# Minibinder mutations against a Vibrio NlpC homolog

The target is the putative endopeptidase NlpC homolog from Vibrio.

Target sequence: MNNQLFTTISIIGVIWFLNGCSNTPENSSYANSTGSFPTVQTDHAMKKIYNEWNGVPYRWGGTNKSGIDCSAFTQIVMLEYSQTNLPRTTHQQVNVGSKVAYSKAKVGDLVFFKVSRKQNHVGVYIGGNEFMHASTSKGVIISRLDNPYWADAFWHFRRVN

Starting binder sequence: QNSSSMFSFESFLKMRDRLRSMGPKERKKEAEELLREVRESSENNRFKKMFLYYLENVLKELQ

Computed backbone of the complex, before any changes:
Amino acid sequence: MNNQLFTTISIIGVIWFLNGCSNTPENSSYANSTGSFPTVQTDHAMKKIYNEWNGVPYRWGGTNKSGIDCSAFTQIVMLEYSQTNLPRTTHQQVNVGSKVAYSKAKVGDLVFFKVSRKQNHVGVYIGGNEFMHASTSKGVIISRLDNPYWADAFWHFRRVN
Amino acid sequence: QNSSSMFSFESFLKMRDRLRSMGPKERKKEAEELLREVRESSENNRFKKMFLYYLENVLKELQ
């Protein structure tokens, strides 16, 4: 007869659980903050690459459309975008080129994250606080730097050209 | 971009990196003060959520 307290607690917990789903960045809409002639061309090339790869699942060690990991995806993007050959692994990529301050970041810069104590992640900056990457949970997507998760994990930019 | 806003991605990175350079006792005390200041600010832009999320997690990990 004394089990009614657990029922009340369960209802409160369920409400909070349902509100947690709104933390994932899913919106890919672009704000019209760009008006520069070169920026439009760069955005077009990145859009083409994204349209080709969007939704490809993540696979550790993957290198193709059956599954791809974060550093293999940056190899594909940078080879197609600027004819740049990157090394294979995130560990190797994190030190290539020159370090770039956030305020100086441009389309085509690499962006690095510390997603756990021992795991790093890499994507390609596409302007407007957005980056294109192979997400471990969602495959190839566009995410935002000002998403709280990615802002916390943010490490640095690298320019390889 | 230099809007004098206390909530920007650059100011977030400076705060985060400063807190990470502190020892645990100092970091907890500073994070508690910063969280109070962020919560009390009437400024409400998209970057405020980054500050709240980060500072709350810092305090959670130090408890």

All structures and changes in binding described here come from computation, not from measurement.

## Variant 1: M50H

The starting design serves as the first reference. Its M50, in helix 3, rests against target D146 and A151 and is changed to histidine. Predicted binding is weaker, and the mutation is dropped. The binder cannot be placed reliably, so the new contacts are unknown. A rigid, polar ring may fit this spot less well than the flexible, nonpolar methionine.

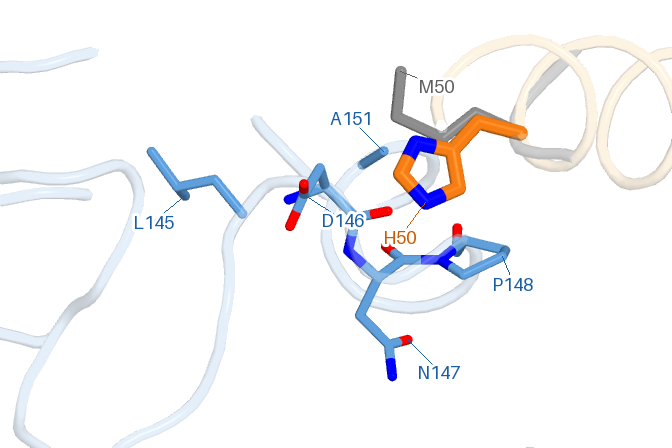
M50H laid onto the reference pose near target D146, P148 and A151, with the old side chain in gray, the new one in orange and target residues in blue. These views use one predicted model apiece and draw its polar contacts as dashes; the text follows the consensus of the predictions, so the two can differ.

## Variant 2: F12L

In binder helix 1, leucine replaces F12, whose ring lies against target A151. The variant is predicted to bind much more weakly and is set aside. No dependable model of the complex emerges. Since leucine is also hydrophobic, the loss suggests that the size or flat shape of the ring matters here.

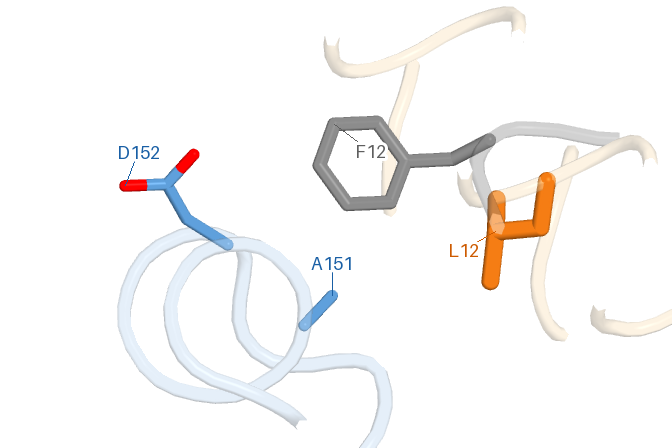
Binder mutation F12L beside target A151 and D152.

## Variant 3: F12H

The same binder residue, F12, with its contact to target A151, now becomes histidine. This mutation is predicted to be tolerated but offers no gain, so F12 stays. The binder adopts a different pose, in which H12 only grazes target A151 and D152. Set against F12L, this hints that a flat ring counts for more than hydrophobicity, although the changed pose makes the comparison uncertain.

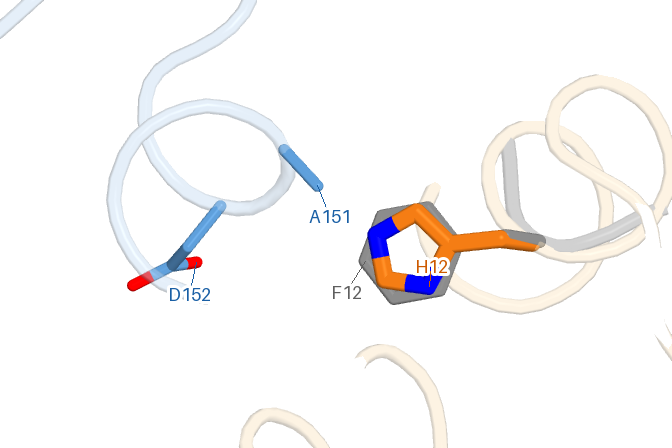
F12H near target A151 and D152, with the old binder laid onto the new pose.

## Variant 4: M50Y

Tyrosine takes the place of binder M50, which contacts target D146 and A151. Predicted binding is far weaker, and methionine is retained. The variant has no well-defined position on the target. Both histidine and tyrosine put a stiff ring here, so the site probably suits a slender side chain that can bend to follow the surface.

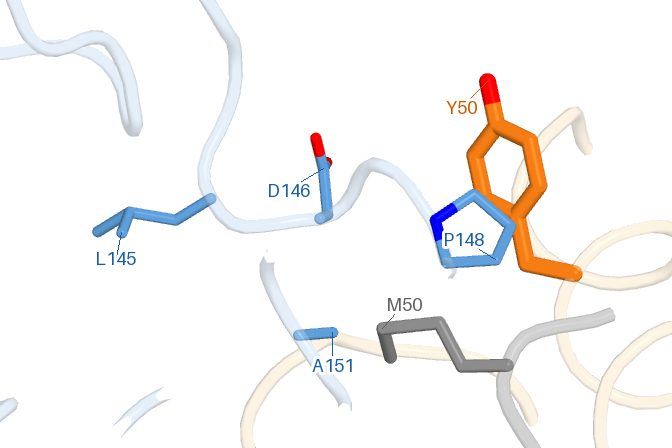
Binder mutation M50Y with target L145, D146, P148 and A151.

## Variant 5: R16W

R16, in binder helix 1, hydrogen-bonds to the backbone of target A151, D152 and F154. Replacing it with tryptophan is predicted to be very damaging, and the reference stands. How this variant would sit on the target is unresolved. Arginine can donate hydrogen bonds to several backbone carbonyls at once, an arrangement that the bulky indole with its lone NH is unlikely to reproduce.

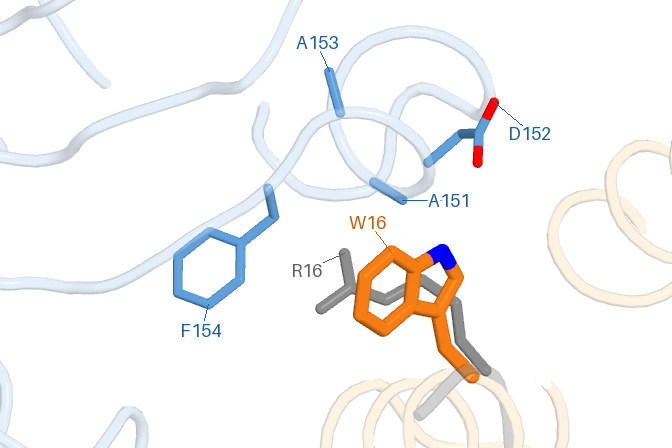
R16W laid onto the reference pose, next to target A151, D152, A153 and F154.

## Variant 6: F9L

Binder F9, in helix 1, nestles among target Y102, L145, A151 and F154, and is mutated to leucine. The result is predicted to bind more weakly and is not kept. In a shifted pose, L9 still meets target Y102 and L145 but no longer packs against A151 or F154. The smaller side chain seems unable to span this hydrophobic patch.

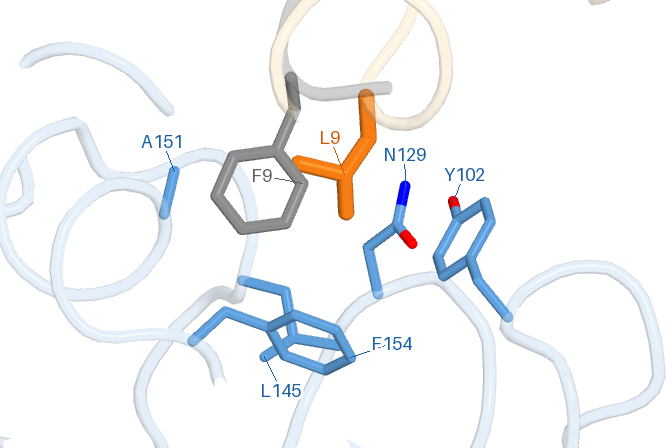
Binder mutation F9L among target Y102, L145, A151 and F154.

## Variant 7: R46N

Asparagine replaces R46, a binder loop residue whose positive charge lies close to that of target R144. Predicted binding is essentially unchanged, so the reference keeps R46. N46 makes only glancing contact with target R144 and D146, and as the binder moves, its M50 picks up a contact with target P148. Removing the like-charge pairing brings no evident benefit, perhaps because the repulsion is small to begin with.

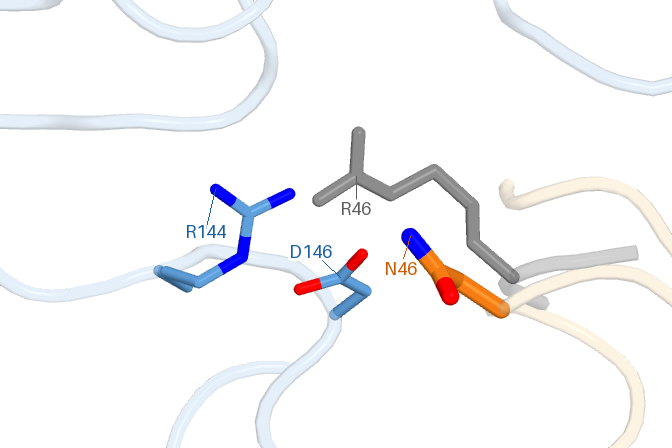
R46N near target R144 and D146, with the old binder superimposed on the new pose.

## Variant 8: R16Y

Binder R16, the hydrogen-bond donor to the target backbone at A151, D152 and F154, is changed to tyrosine. The mutation is predicted to be very harmful and is discarded. As with tryptophan, the modelling yields no trustworthy pose. A single hydroxyl on a rigid ring is probably a poor substitute for the reach, charge and multiple donors of arginine.

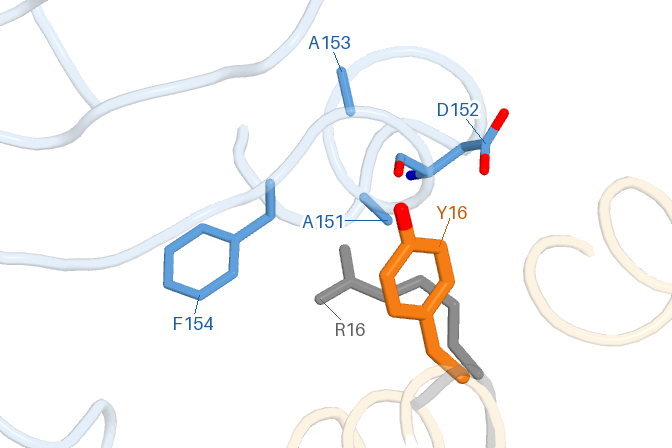
R16Y overlaid on the reference pose, with target A151, D152, A153 and F154.

## Variant 9: Y53V

Y53, in binder helix 3, leans on target P148 and is replaced by the smaller valine. Predicted binding is much stronger, and this variant becomes the reference. V53 keeps the contact with target P148 while the binder settles into a shifted position. A compact nonpolar group may let the helix sit more comfortably against the proline ring, though the contacts alone do not explain so large a gain.

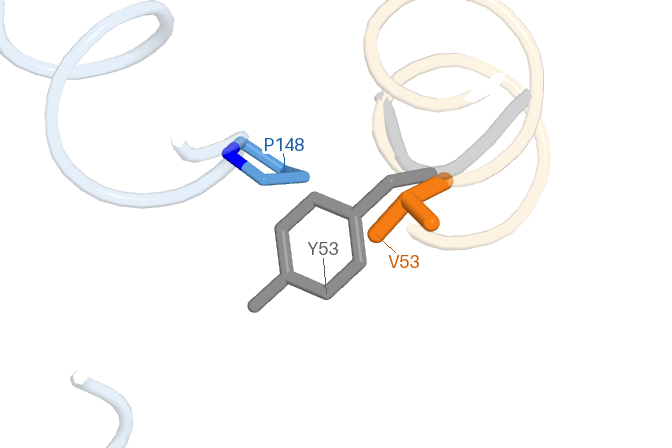
Y53V beside target P148, with the old binder laid onto the new pose.

## Variant 10: F9S

With Y53V now in place, serine is substituted for binder F9, which touches target Y102, L145, A151 and F154. The variant is predicted to bind far more weakly than the reference, so F9 remains. No reliable binding arrangement is found. Serine is small and polar, and presumably leaves bare the hydrophobic surface that leucine still partly covers.

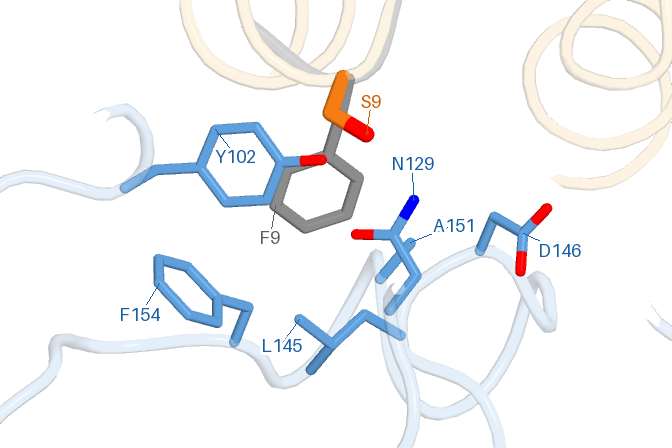
F9S placed on the reference pose, with target residues including Y102, L145, A151 and F154.

## Variant 11: R16W

R16W is tried again, this time on the Y53V background, where binder R16 packs against target D152 as well as hydrogen-bonding to the backbone of A151, D152 and F154. Once more predicted binding is much weaker, and the mutation is rejected. The placement of the binder is again uncertain. The gain in helix 3 apparently does not make the arginine's hydrogen bonds dispensable.

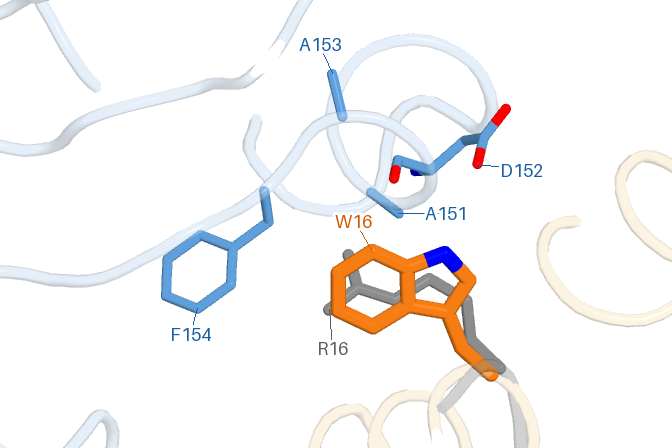
R16W laid onto the pose of the Y53V reference, near target A151, D152, A153 and F154.

## Variant 12: F7L

Binder F7 lies in a loop and has no consistent contact with the target. Changing it to leucine is predicted to be advantageous, and the reference now carries both F7L and Y53V. L7 forms no lasting contact either. The pose shifts, and a salt bridge that binder R46 makes with target D146 in the previous reference disappears. These contacts do not account for the improvement, which may arise indirectly through the conformation of the loop.

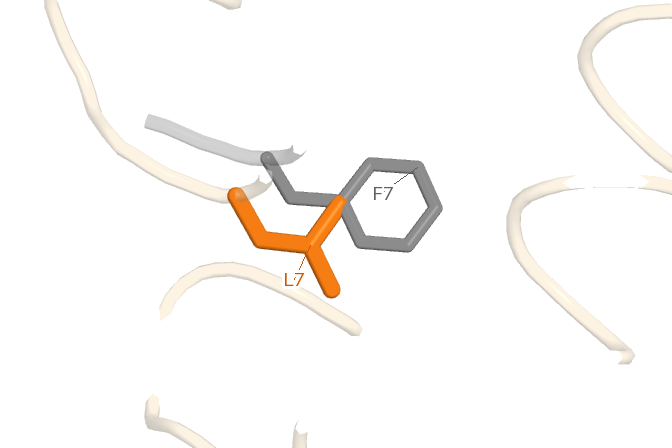
Binder mutation F7L, with no target residue close enough to be drawn.

## Variant 13: K49R

Arginine replaces K49, a residue of binder helix 3 that does not steadily engage the target. The swap is predicted to be harmless, but it adds nothing and is not carried forward. The binder shifts, and R49 just brushes target P148. The charge is conserved and no substantial interaction forms, which probably explains the neutral result.

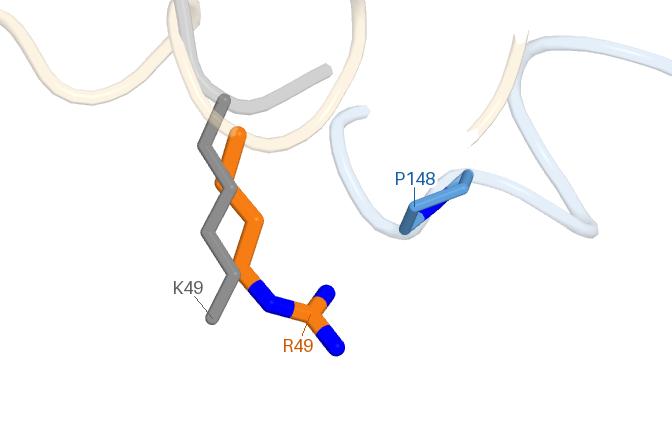
Binder mutation K49R near target P148.

## Variant 14: F9K

Binder F9, still seated against target Y102, L145, A151 and F154, is mutated to lysine. This is predicted to be highly damaging, leaving the reference as it is. The variant cannot be positioned with any certainty. Burying a charge among nonpolar groups is likely to be costly, and together with the leucine and serine results this points to a need for a large hydrophobic side chain.

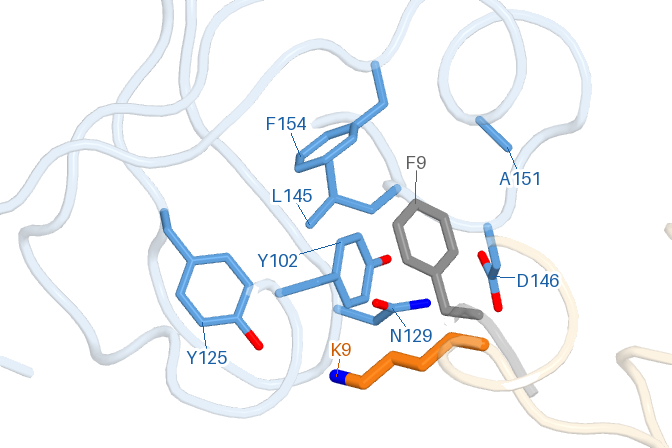
Binder mutation F9K with nearby target residues, including Y102, L145, A151 and F154.

## Variant 15: S4V

S4, in the loop near the binder's N terminus, has no regular partner on the target and becomes valine. Predicted binding stays about the same, and serine is kept. V4 likewise finds no stable contact, although a shift in pose brings binder F12 against target D152. With no surface to bury against, extra hydrophobicity at position 4 seems to matter little.

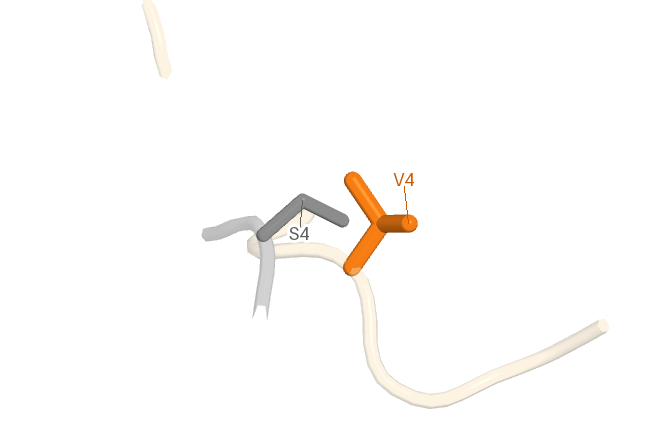
S4V with the old binder laid onto the new pose and no target residue near enough to show.

## Variant 16: Y54R

Y54, in binder helix 3, lies against target D152 and is exchanged for arginine. The variant is predicted to bind more weakly, so the tyrosine stays. In the shifted pose, R54 keeps that contact and adds a salt bridge to target D152, while binder F12 also comes to rest on D152. The added contacts do not explain the loss. Possibly the aspartate, already paired with binder R20 and close to binder R16, gains too little from another positive charge to make up for the missing ring.

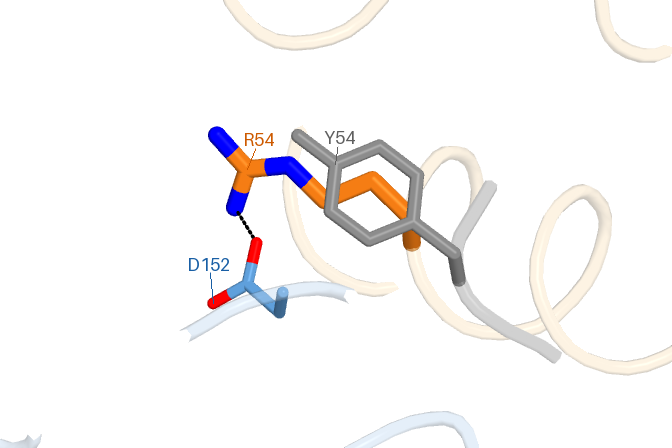
Binder mutation Y54R beside target D152.

## Final design

The best design overall is variant 12, which combines Y53V with F7L. It is predicted to bind much more tightly than the starting design, and its interface is modelled with confidence.

Final binder sequence: QNSSSMLSFESFLKMRDRLRSMGPKERKKEAEELLREVRESSENNRFKKMFLVYLENVLKELQ

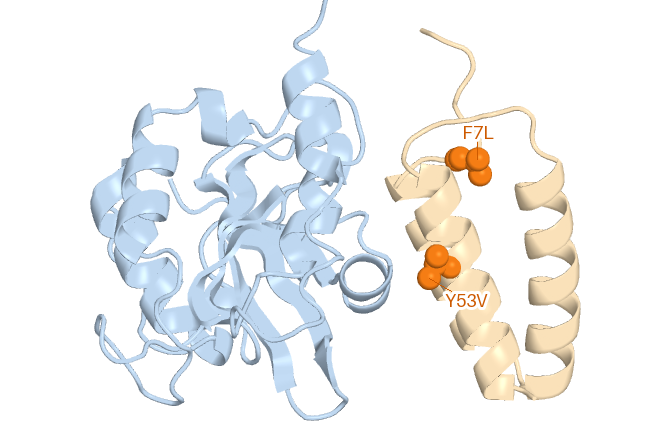
The whole final complex, with the target in pale blue, the binder in pale orange and the side chains changed by F7L and Y53V as orange spheres.

## What this target wants from a binder

The predictions favor a binder whose helix 1 supplies both hydrophobic packing and backbone hydrogen bonds. Phenylalanine at position 9 covers target Y102, L145, A151 and F154, and smaller, polar or charged replacements all fare worse. Arginine at position 16 holds the target backbone at A151, D152 and F154, and aromatic substitutes are best avoided. Position 12 appears to prefer a flat ring to leucine. Binder E10, L13 and R20 also contact the target, as does F47 in helix 3, but their importance is untested.

On helix 3, the predictions favor flexible methionine over a ring at position 50, against target D146 and A151, and compact valine over tyrosine at position 53, against target P148. At binder position 54, tyrosine is preferred to arginine. Simple charge matching is a poor guide in these variants, since neither adding a salt bridge to target D152 nor removing a like charge near target R144 improves predicted binding. Away from the interface, leucine is favored over phenylalanine at binder position 7, for reasons the contacts do not reveal.